# Tuning a helical minibinder against KLLA0F21054p

The target, KLLA0F21054p from Kluyveromyces (possibly a single domain): MDEEKRLRSQLRGKLWFYVESIIKRELPEDVKYNSKYVNTLTELVYQQICEVGGDLEAFAQHANRNVVTSEDMLLRTRKNKDLQDFLKLRLMELRDANVGRQSKR

The starting minibinder: MPPLTREEFVEAMREAREGAPGASVQATLRILLKALIEVADEIAEETGSRSPRVLEFYLELALEFLDRVSEADPELAEAVER

The predicted pose of the binder on its target:
């Protein structure tokens, strides 16, 4: 329990660092930002990771599995056909392992 | 962990942009998308995971945010700016 809280703090610190690095690359140099911008975006990223991960874990548990599968993600996105179709294509690319000749994507 | 509602997302975007008033909504969304992608790559590398399922999970996070960017409603963008 205390270990989970410590691990969350470590993850948030890493996210904060990555988020600020990206902000420096993406914003024009004349656009200023403060720590509130970085902190709030970091929380959004953290919440999104936890939300999706929790849903996928619950789907696997309902199927009596310990391992999340791509089918769990397809189930989560079932109400967005365009996203689901893109995900299916991406999954096929990852599973085909025909890496050298799909570089034109 | 409760799902992030549309209202909660809009409020979080508004709060974030208070810290960078000159940053556009599109730039802020692009930063979020890149952060999700780069974090997913780092987590996969740090855990030593070679599982395609971990990568698929984080690609889906990026795709979900990209879908929101592609469907960004001018009305939503204005609500965030207020």
């Amino acid at each position: 329990m205390d270990e989970e809280k410590r691990l969350r703090s470590q993850l948030r610190g890493k996210l904060w660092f990555y988020v600020e690095s990206i902000i420096k690359r993406e914003l024009p140099e004349d656009v200023k930002y403060n720590s509130k911008y970085v902190n709030t975006l970091t929380e959004l990223v953290y919440q999104q990771i936890c939300e999706v991960g929790g849903d996928l874990e619950a789907f696997a548990q309902h199927a009596n599995r310990n391992v999340v599968t791509s089918e769990d993600m397809l189930l989560r996105t079932r109400k967005n056909k365009d996203l689901q179709d893109f995900l299916k294509l991406r999954l096929m690319e990852l599973r085909d392992a025909n890496v050298g000749r799909q570089s034109k994507r | 962990m409760p799902p992030l509602t549309r209202e909660e997302f809009v409020e979080a975007m508004r709060e974030a942009r208070e810290g960078a008033p000159g940053a556009s909504v599109q730039a802020t969304l692009r930063i979020l998308l890149k952060a999700l992608i780069e974090v997913a790559d780092e987590i996969a590398e740090e855990t030593g995971s070679r599982s395609p399922r971990v990568l698929e999970f984080y690609l889906e996070l990026a795709l979900e945010f990209l879908d929101r960017v592609s469907e960004a409603d001018p009305e939503l963008a204005e609500a965030v700016e207020r």

The site is mostly helical. It has a hydrophobic stretch that includes target Ile22, Tyr37, Leu41, Leu44, Val45 and Ile49, along with charged residues such as Lys14, Glu26 and Lys36. The binder meets it with three helices.

Every structure and outcome here is computed, and none has been confirmed by experiment. Each step mutates the working design, meaning the best binder so far. Mutations come in groups, so their individual effects can only be inferred.

## Step 1: L32M and E64D

Were the binder to take on L32M and E64D, predicted binding would improve, so this becomes the working design. In helix 2, Met32 keeps leucine's contacts with target Leu41 and Leu44 and adds Val45, plausibly because it is longer and more flexible. In helix 3, Asp64 still hydrogen-bonds to target Gln48, but loses the Arg76 salt bridge and sits near like-charged Glu51. That makes methionine the likelier contributor.

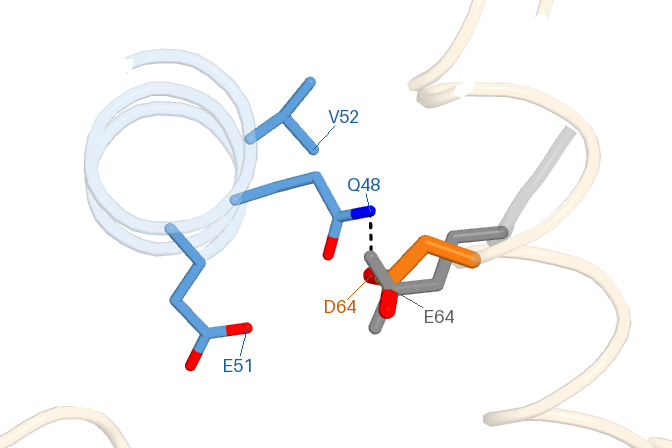
E64D near target Gln48, Glu51 and Val52, with the old binder overlaid on the new pose (old side chain gray, new orange, target residues blue). In every panel, a dashed line is a polar contact in that particular model; the description keeps to bonds found in a majority of the models.

## Step 2: G22F and I31V

Against the working design, G22F with I31V likely loses on binding. Binder loop position 22 only grazes target Val31 either way. In helix 2, Ile31 lies against target Ile22, Ile23, Glu26, Leu27 and Tyr37, and the shorter valine lets go of the last two, suggesting an underfilled pocket.

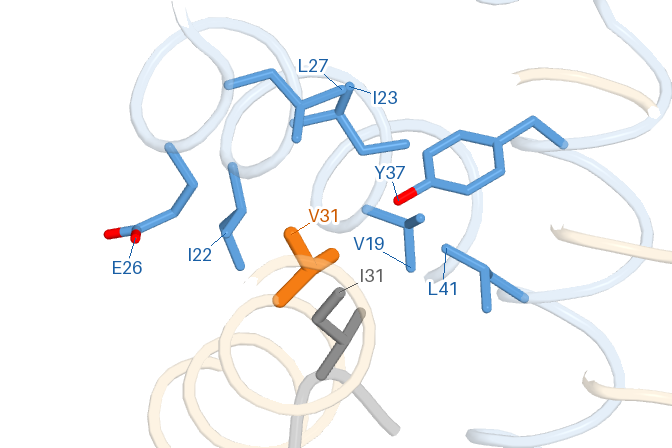
I31V among target Ile22, Ile23, Glu26, Leu27 and Tyr37.

## Step 3: R30M, L59I and L66F

R30M, L59I and L66F leave predicted binding about unchanged, and the working design stays. Binder Met30 gives up a salt bridge to target Glu26 and touches Phe86. In helix 3, Ile59 settles against target Leu87 and Leu91, and Phe66 against Leu83. The extra hydrophobic contact may just offset the lost charge pair.

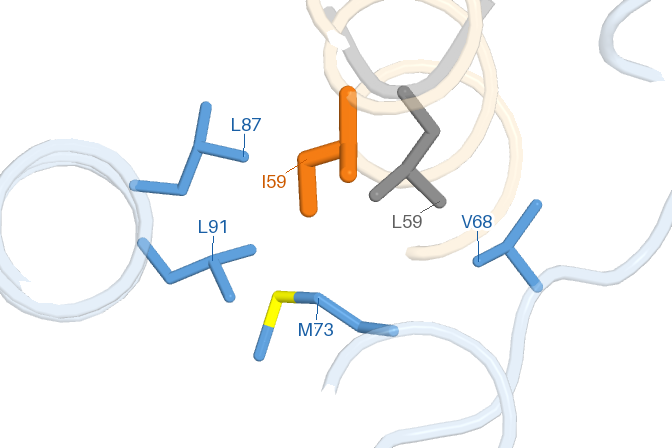
L59I near target Met73, Leu87 and Leu91.

## Step 4: F9M, E38Y and Y58F

Following F9M, E38Y and Y58F, the binder is expected to bind more weakly. The pose shifts, and binder Tyr38 rests on target Tyr18, whereas glutamate touched Ile22 and paired with Arg25. Binder Met9 and Phe58 only brush target Gln48 and Ile49, respectively, which seems to offer little compensation.

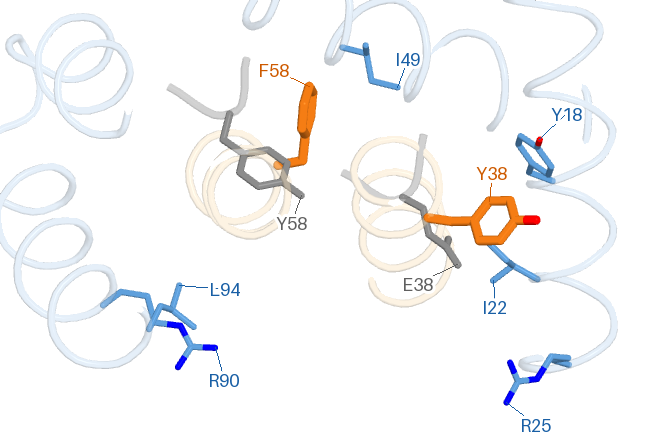
E38Y and Y58F with target Tyr18, Ile22, Arg25 and Ile49.

## Step 5: L36D, E46M, D64S and R68Q

L36D, E46M, D64S and R68Q are likely a setback. In a shifted pose, binder Asp36 keeps only target Ile49 from leucine's contacts with Val45, Gln48 and Ile49, putting a charge against a greasy surface. Binder Met46 trades the target Lys14 salt bridge for contact with Leu11. Ser64 and Gln68 lose their polar links to target Gln48 and Glu51. Any of these could hurt.

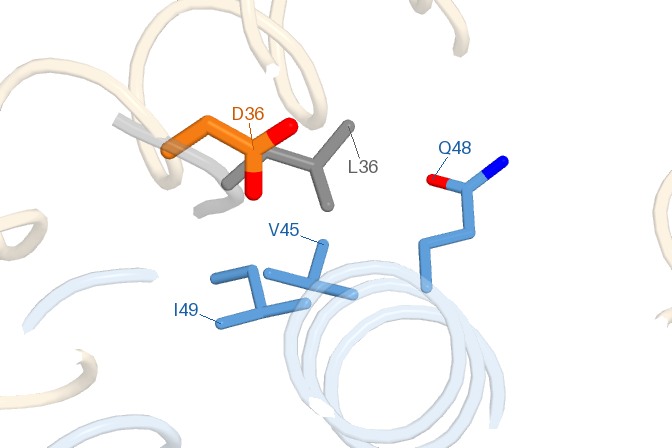
L36D beside target Val45, Gln48 and Ile49, with the old binder overlaid on the new pose.

## Step 6: A16I, E18K and E60I

With A16I, E18K and E60I, the predicted result would be a loss of binding. Binder Ile16 adds target Tyr37 and Leu44 to alanine's contacts, and Ile60 finds Met73 and Leu87. However, the charge reversal at binder position 18 removes a salt bridge to target Lys36. That loss, or crowding by isoleucine, may outweigh the added contact.

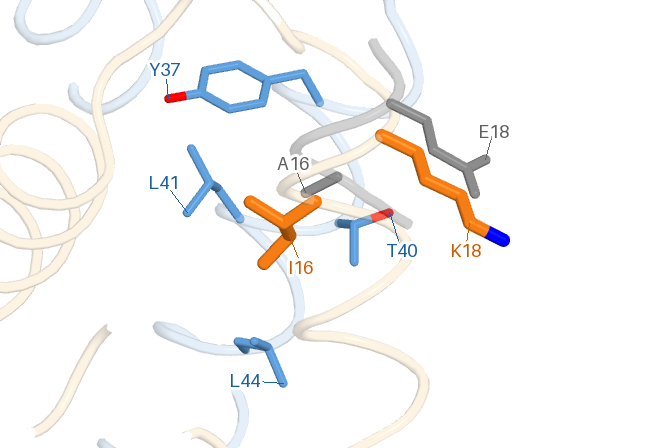
A16I and E18K with target Tyr37, Thr40, Leu41 and Leu44, the old binder overlaid on the new pose.

## Step 7: L4Y and F57I

L4Y with F57I likely ties the working design on binding and is not kept. Near the binder's N-terminus, Tyr4 leans on target Leu44 and Gln47, which leucine only skimmed. In helix 3, Ile57 loses phenylalanine's contact with target Val52. The two may cancel.

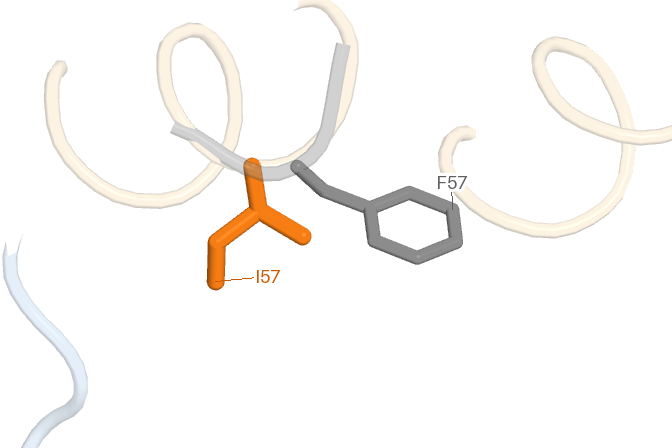
F57I, with the old binder overlaid on the new pose and no target residue close enough to draw.

## Step 8: G19A, E38R and L59F

G19A, E38R and L59F strengthen predicted binding and are carried forward. The pose shifts, and binder Phe59 spreads across target Met73, Leu87, Arg90 and Leu91, where leucine hardly reached Leu91. This broad aromatic contact is a plausible source of the gain.

Binder Ala19 lies against target Lys36 and Tyr37, replacing glycine's backbone hydrogen bond to Asn34, although that bond reappears in later models. Binder Arg38 rests on target Tyr18, giving up glutamate's pairing with Arg25.

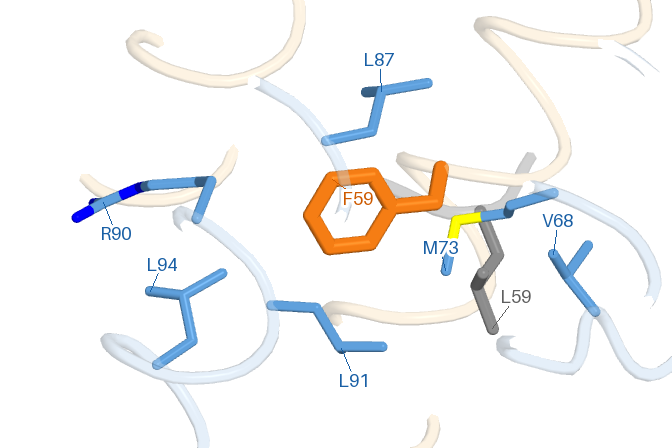
L59F among target Met73, Leu87, Arg90 and Leu91.

## Step 9: A20L and A23V

After A20L and A23V, predicted binding is far weaker, and no reliable pose emerges. Both alanines sit in the binder's loop between helices 1 and 2, with Ala20 against target Tyr33 and Tyr37, and Ala23 against Leu27. The loop may fit too closely for branched side chains.

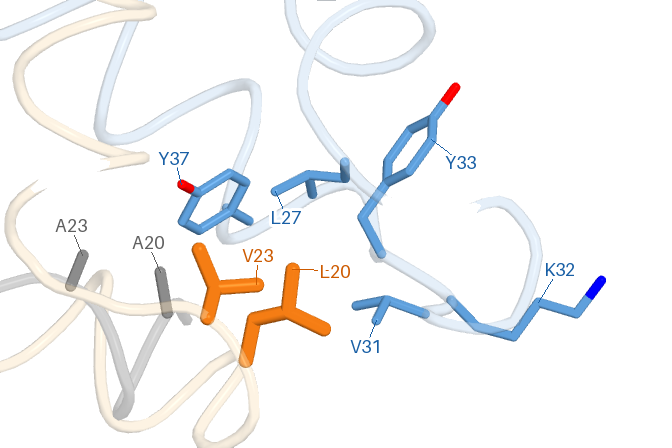
A20L and A23V with target Leu27, Tyr33 and Tyr37.

## Step 10: L36A, S51N, V54R and F65Y

L36A, S51N, V54R and F65Y are likely an improvement and enter the working design. The pose moves, and helix 3 gains polar anchors. Binder Asn51, where serine had no steady contact, hydrogen-bonds to the target backbone at Asn66 and Val68. Binder Arg54 also bonds to that Val68 backbone and touches Met73, where valine met target Phe59. Exposed loop backbone makes a natural partner for such side chains.

Binder Tyr65 leaves target Gln48 for Leu83 and Phe86 and hydrogen-bonds to Asp82. Binder Ala36 retains only target Ile49, and its small size may permit the move.

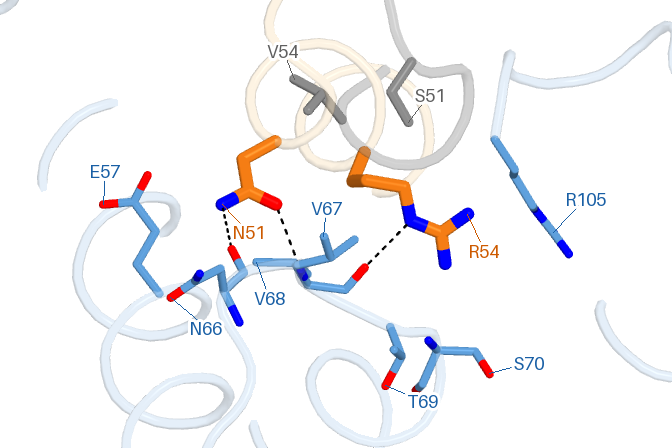
V54R and S51N near target Asn66, Val67 and Val68, with the old binder overlaid on the new pose.

## Step 11: A23L, A27I, T28S and F57M

Were the binder to adopt A23L, A27I, T28S and F57M, predicted binding would drop sharply. Binder Leu23 adds target Val31, while Ile27 still only grazes Leu27. Binder Ser28 keeps its hydrogen bond to target Tyr37 but no longer packs against it. Phe57, which now covers target Met73, Leu91 and Leu94, gives way to a methionine that scarcely touches them. The backbone bond to target Asn34 also goes, so both ends of the interface appear to suffer.

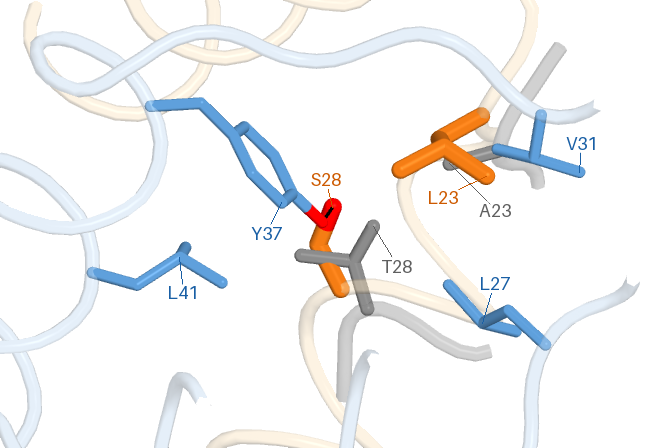
A23L and T28S near target Leu27, Val31, Tyr37 and Leu41.

## Step 12: V39G and D64E

Against the working design, V39G with D64E likely wins on binding, and both are kept. Binder Gly39 surrenders most of valine's contact with target Leu11, Leu15, Tyr18 and Ile49. Its neighbors gain, though: binder Arg38 hydrogen-bonds to target Tyr18, and Glu46 pairs with Lys14. Removing bulk may let helix 2 sit better. Binder Glu64, like aspartate, touches target Phe86 and pairs with Arg90.

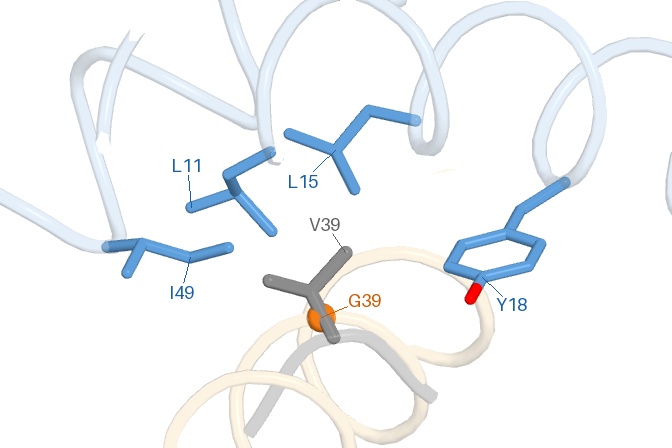
V39G facing target Leu11, Leu15, Tyr18 and Ile49.

## Step 13: M1H, R68K and E71D

M1H, R68K and E71D greatly weaken predicted binding. Binder Met1 lies on target Tyr46 and Gln47, whereas histidine only brushes Arg8. Binder Lys68 still touches target Phe86, and position 71 has no steady contact either way. Hydrogen bonds to target Asn34 and Asp82 disappear too, but the local changes hardly explain so large a fall.

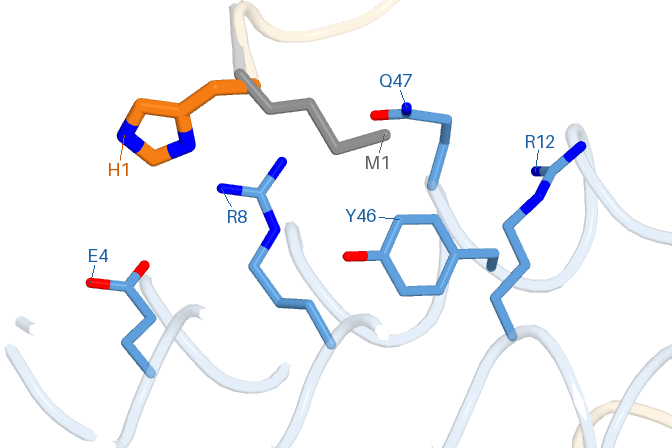
M1H with target Arg8, Tyr46 and Gln47.

## Step 14: A19L, I31E, A35L and F59W

Following A19L, I31E, A35L and F59W, the binder is predicted to bind far more weakly, with no trustworthy pose. Binder Glu31 would put a carboxylate where isoleucine meets target Ile22, Ile23, Leu27 and the acidic Glu26. The other mutations add bulk where the binder already touches: position 19 at target Lys36 and Tyr37, 35 at Val45, and 59 at Ile49 and Val52. Charge burial and crowding are both plausible causes.

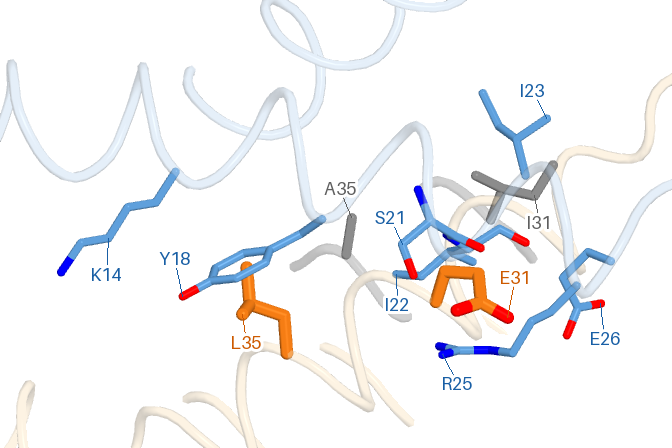
I31E and A35L near target Tyr18, Ile22, Ile23 and Glu26, with the variant overlaid on the earlier pose.

## Step 15: E15N, F57G and R82Q

E15N, F57G and R82Q are likely a major setback. Binder Gly57 loses all of the ring's contact with target Met73, Leu91, Leu94 and Arg105. Binder positions 15 and 82 touch the target only lightly to begin with, so the vacated hydrophobic patch is the leading suspect.

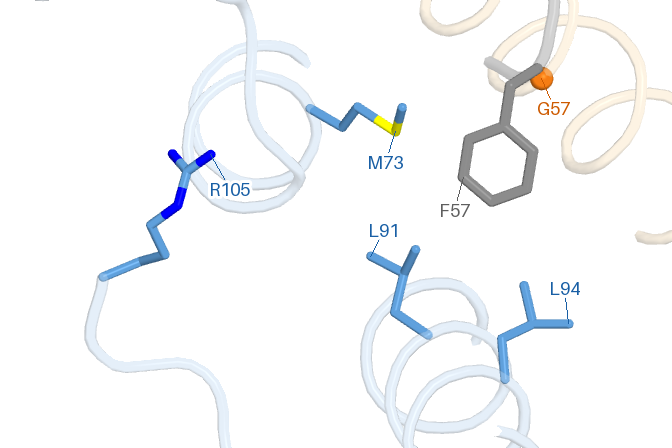
F57G facing target Met73, Leu91, Leu94 and Arg105.

## Step 16: F9M, A19Y, G39W and R54I

Taking on F9M, A19Y, G39W and R54I would lower predicted binding. Binder Met9 adds target Gln48, Tyr19 adds packing on Asn34, and Trp39 engages Leu11, Leu15, Tyr18 and Ile49. But binder Ile54 cannot make arginine's hydrogen bond to the target Val68 backbone, and contacts elsewhere slip, including binder Thr28 on target Tyr37. The added bulk may disturb the fit.

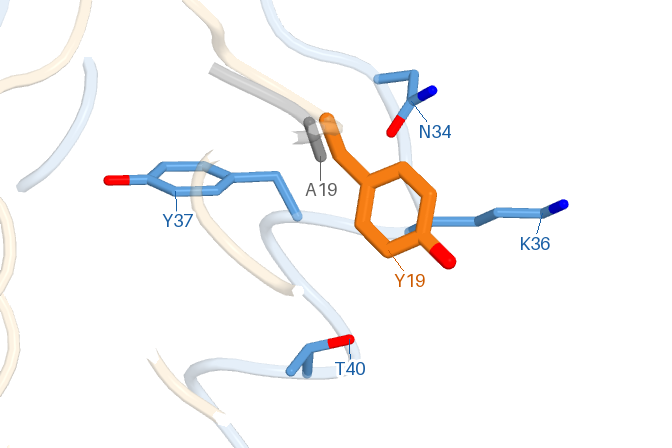
A19Y beside target Asn34, Lys36, Tyr37 and Thr40.

## Step 17: F57Q and R82D

Against the working design, F57Q with R82D likely loses heavily on binding. Binder Gln57 keeps only target Met73, dropping Leu91, Leu94 and Arg105, while the binder's C-terminal residue stays peripheral. A polar amide seems a poor substitute for the ring here.

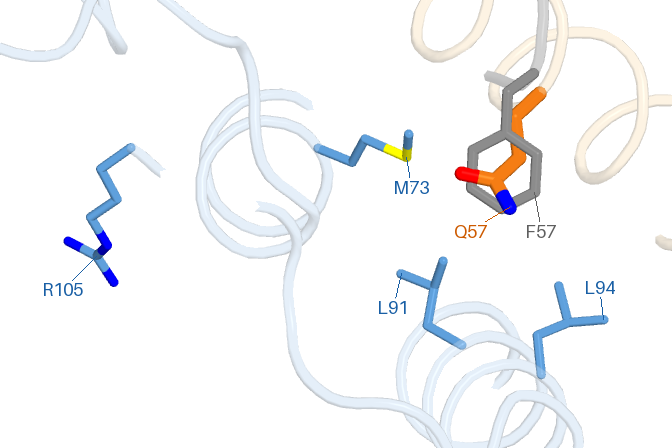
F57Q near target Met73, Leu91, Leu94 and Arg105.

## Step 18: R30I and D41E

R30I and D41E markedly weaken predicted binding. Binder Ile30 loses the salt bridge to target Glu26, while Glu41 gains one to Arg90. The pose shifts, breaking hydrogen bonds to the target backbone at Asn34, Asn66 and Val68. Since step 3 lost the same Glu26 bridge and tied, the displacement may matter more.

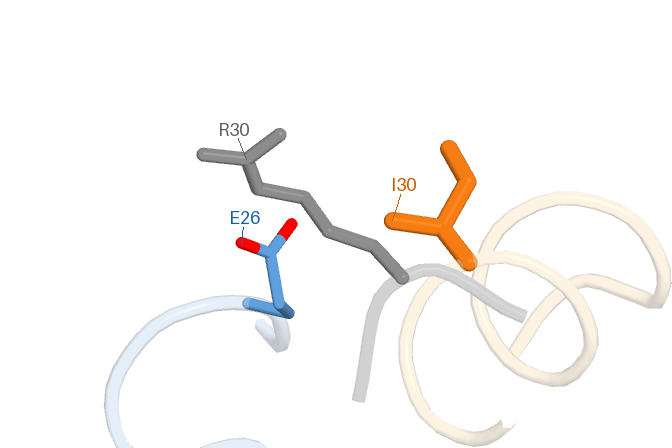
R30I beside target Glu26.

## Step 19: E15V and A44L

With E15V and A44L, expected binding is much weaker. Binder Val15 touches target Lys36 more than glutamate did, and position 44 has no steady contact either way. Binder Ala16 loses target Thr40, and Asn51 loses its bond to Asn66. These modest changes leave the size of the drop unexplained.

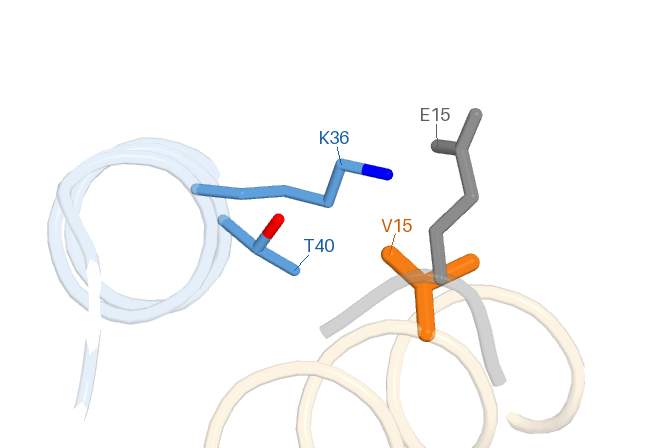
E15V near target Lys36 and Thr40.

## What this target wants from a binder

The best design comes from step 12 and combines the mutations of steps 1, 8, 10 and 12: MPPLTREEFVEAMREAREAAPGASVQATLRIMLKAAIRGADEIAEETGSRNPRRLEFYFELALEYLDRVSEADPELAEAVER

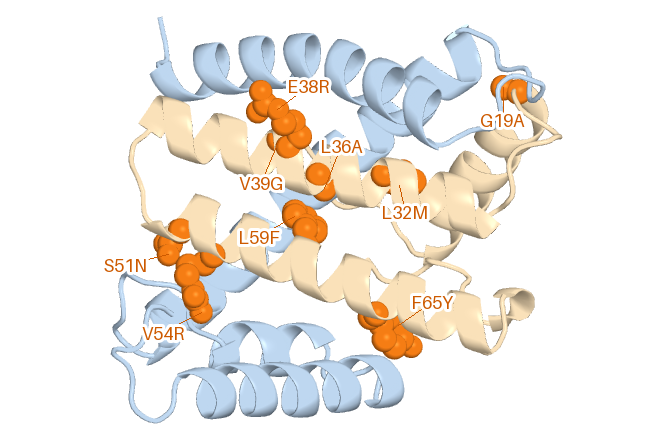
The whole final complex, target pale blue and binder pale orange, with side chains that differ from the start as orange spheres.

Its modelled interface is confident, and its predicted binding is far better than the starting design's.

The predictions favor hydrophobic side chains at the center of the interface: binder Ile31 against target Ile22, Ile23 and Leu27, and Met32 against Leu41, Leu44 and Val45. In helix 3 they favor aromatics, with Phe57 on target Met73, Leu91 and Leu94, Phe59 on Ile49 and Val52, and Tyr65 on Asp82, Leu83 and Phe86. Phe57 appears to matter most in the later pose, since replacing it in step 7 gave a tie.

The favored polar anchors are binder Asn51 and Arg54 on the target's Asn66 to Val68 loop, Thr28 on Tyr37, and Arg38 on Tyr18. Complementary charges complete the set: binder Arg30 and Lys34 at target Glu26, Glu42 and Glu46 at Lys14, and Glu64 at Arg90.

Where the fit is close, the predictions favor alanine at binder positions 19, 20, 23 and 36, and glycine at 39. With the caveat that no mutation is tested alone, they argue against bulk at those spots, acidic residues at 31 or 36, and changes that pull the binder away from its hydrogen bonds to the target backbone.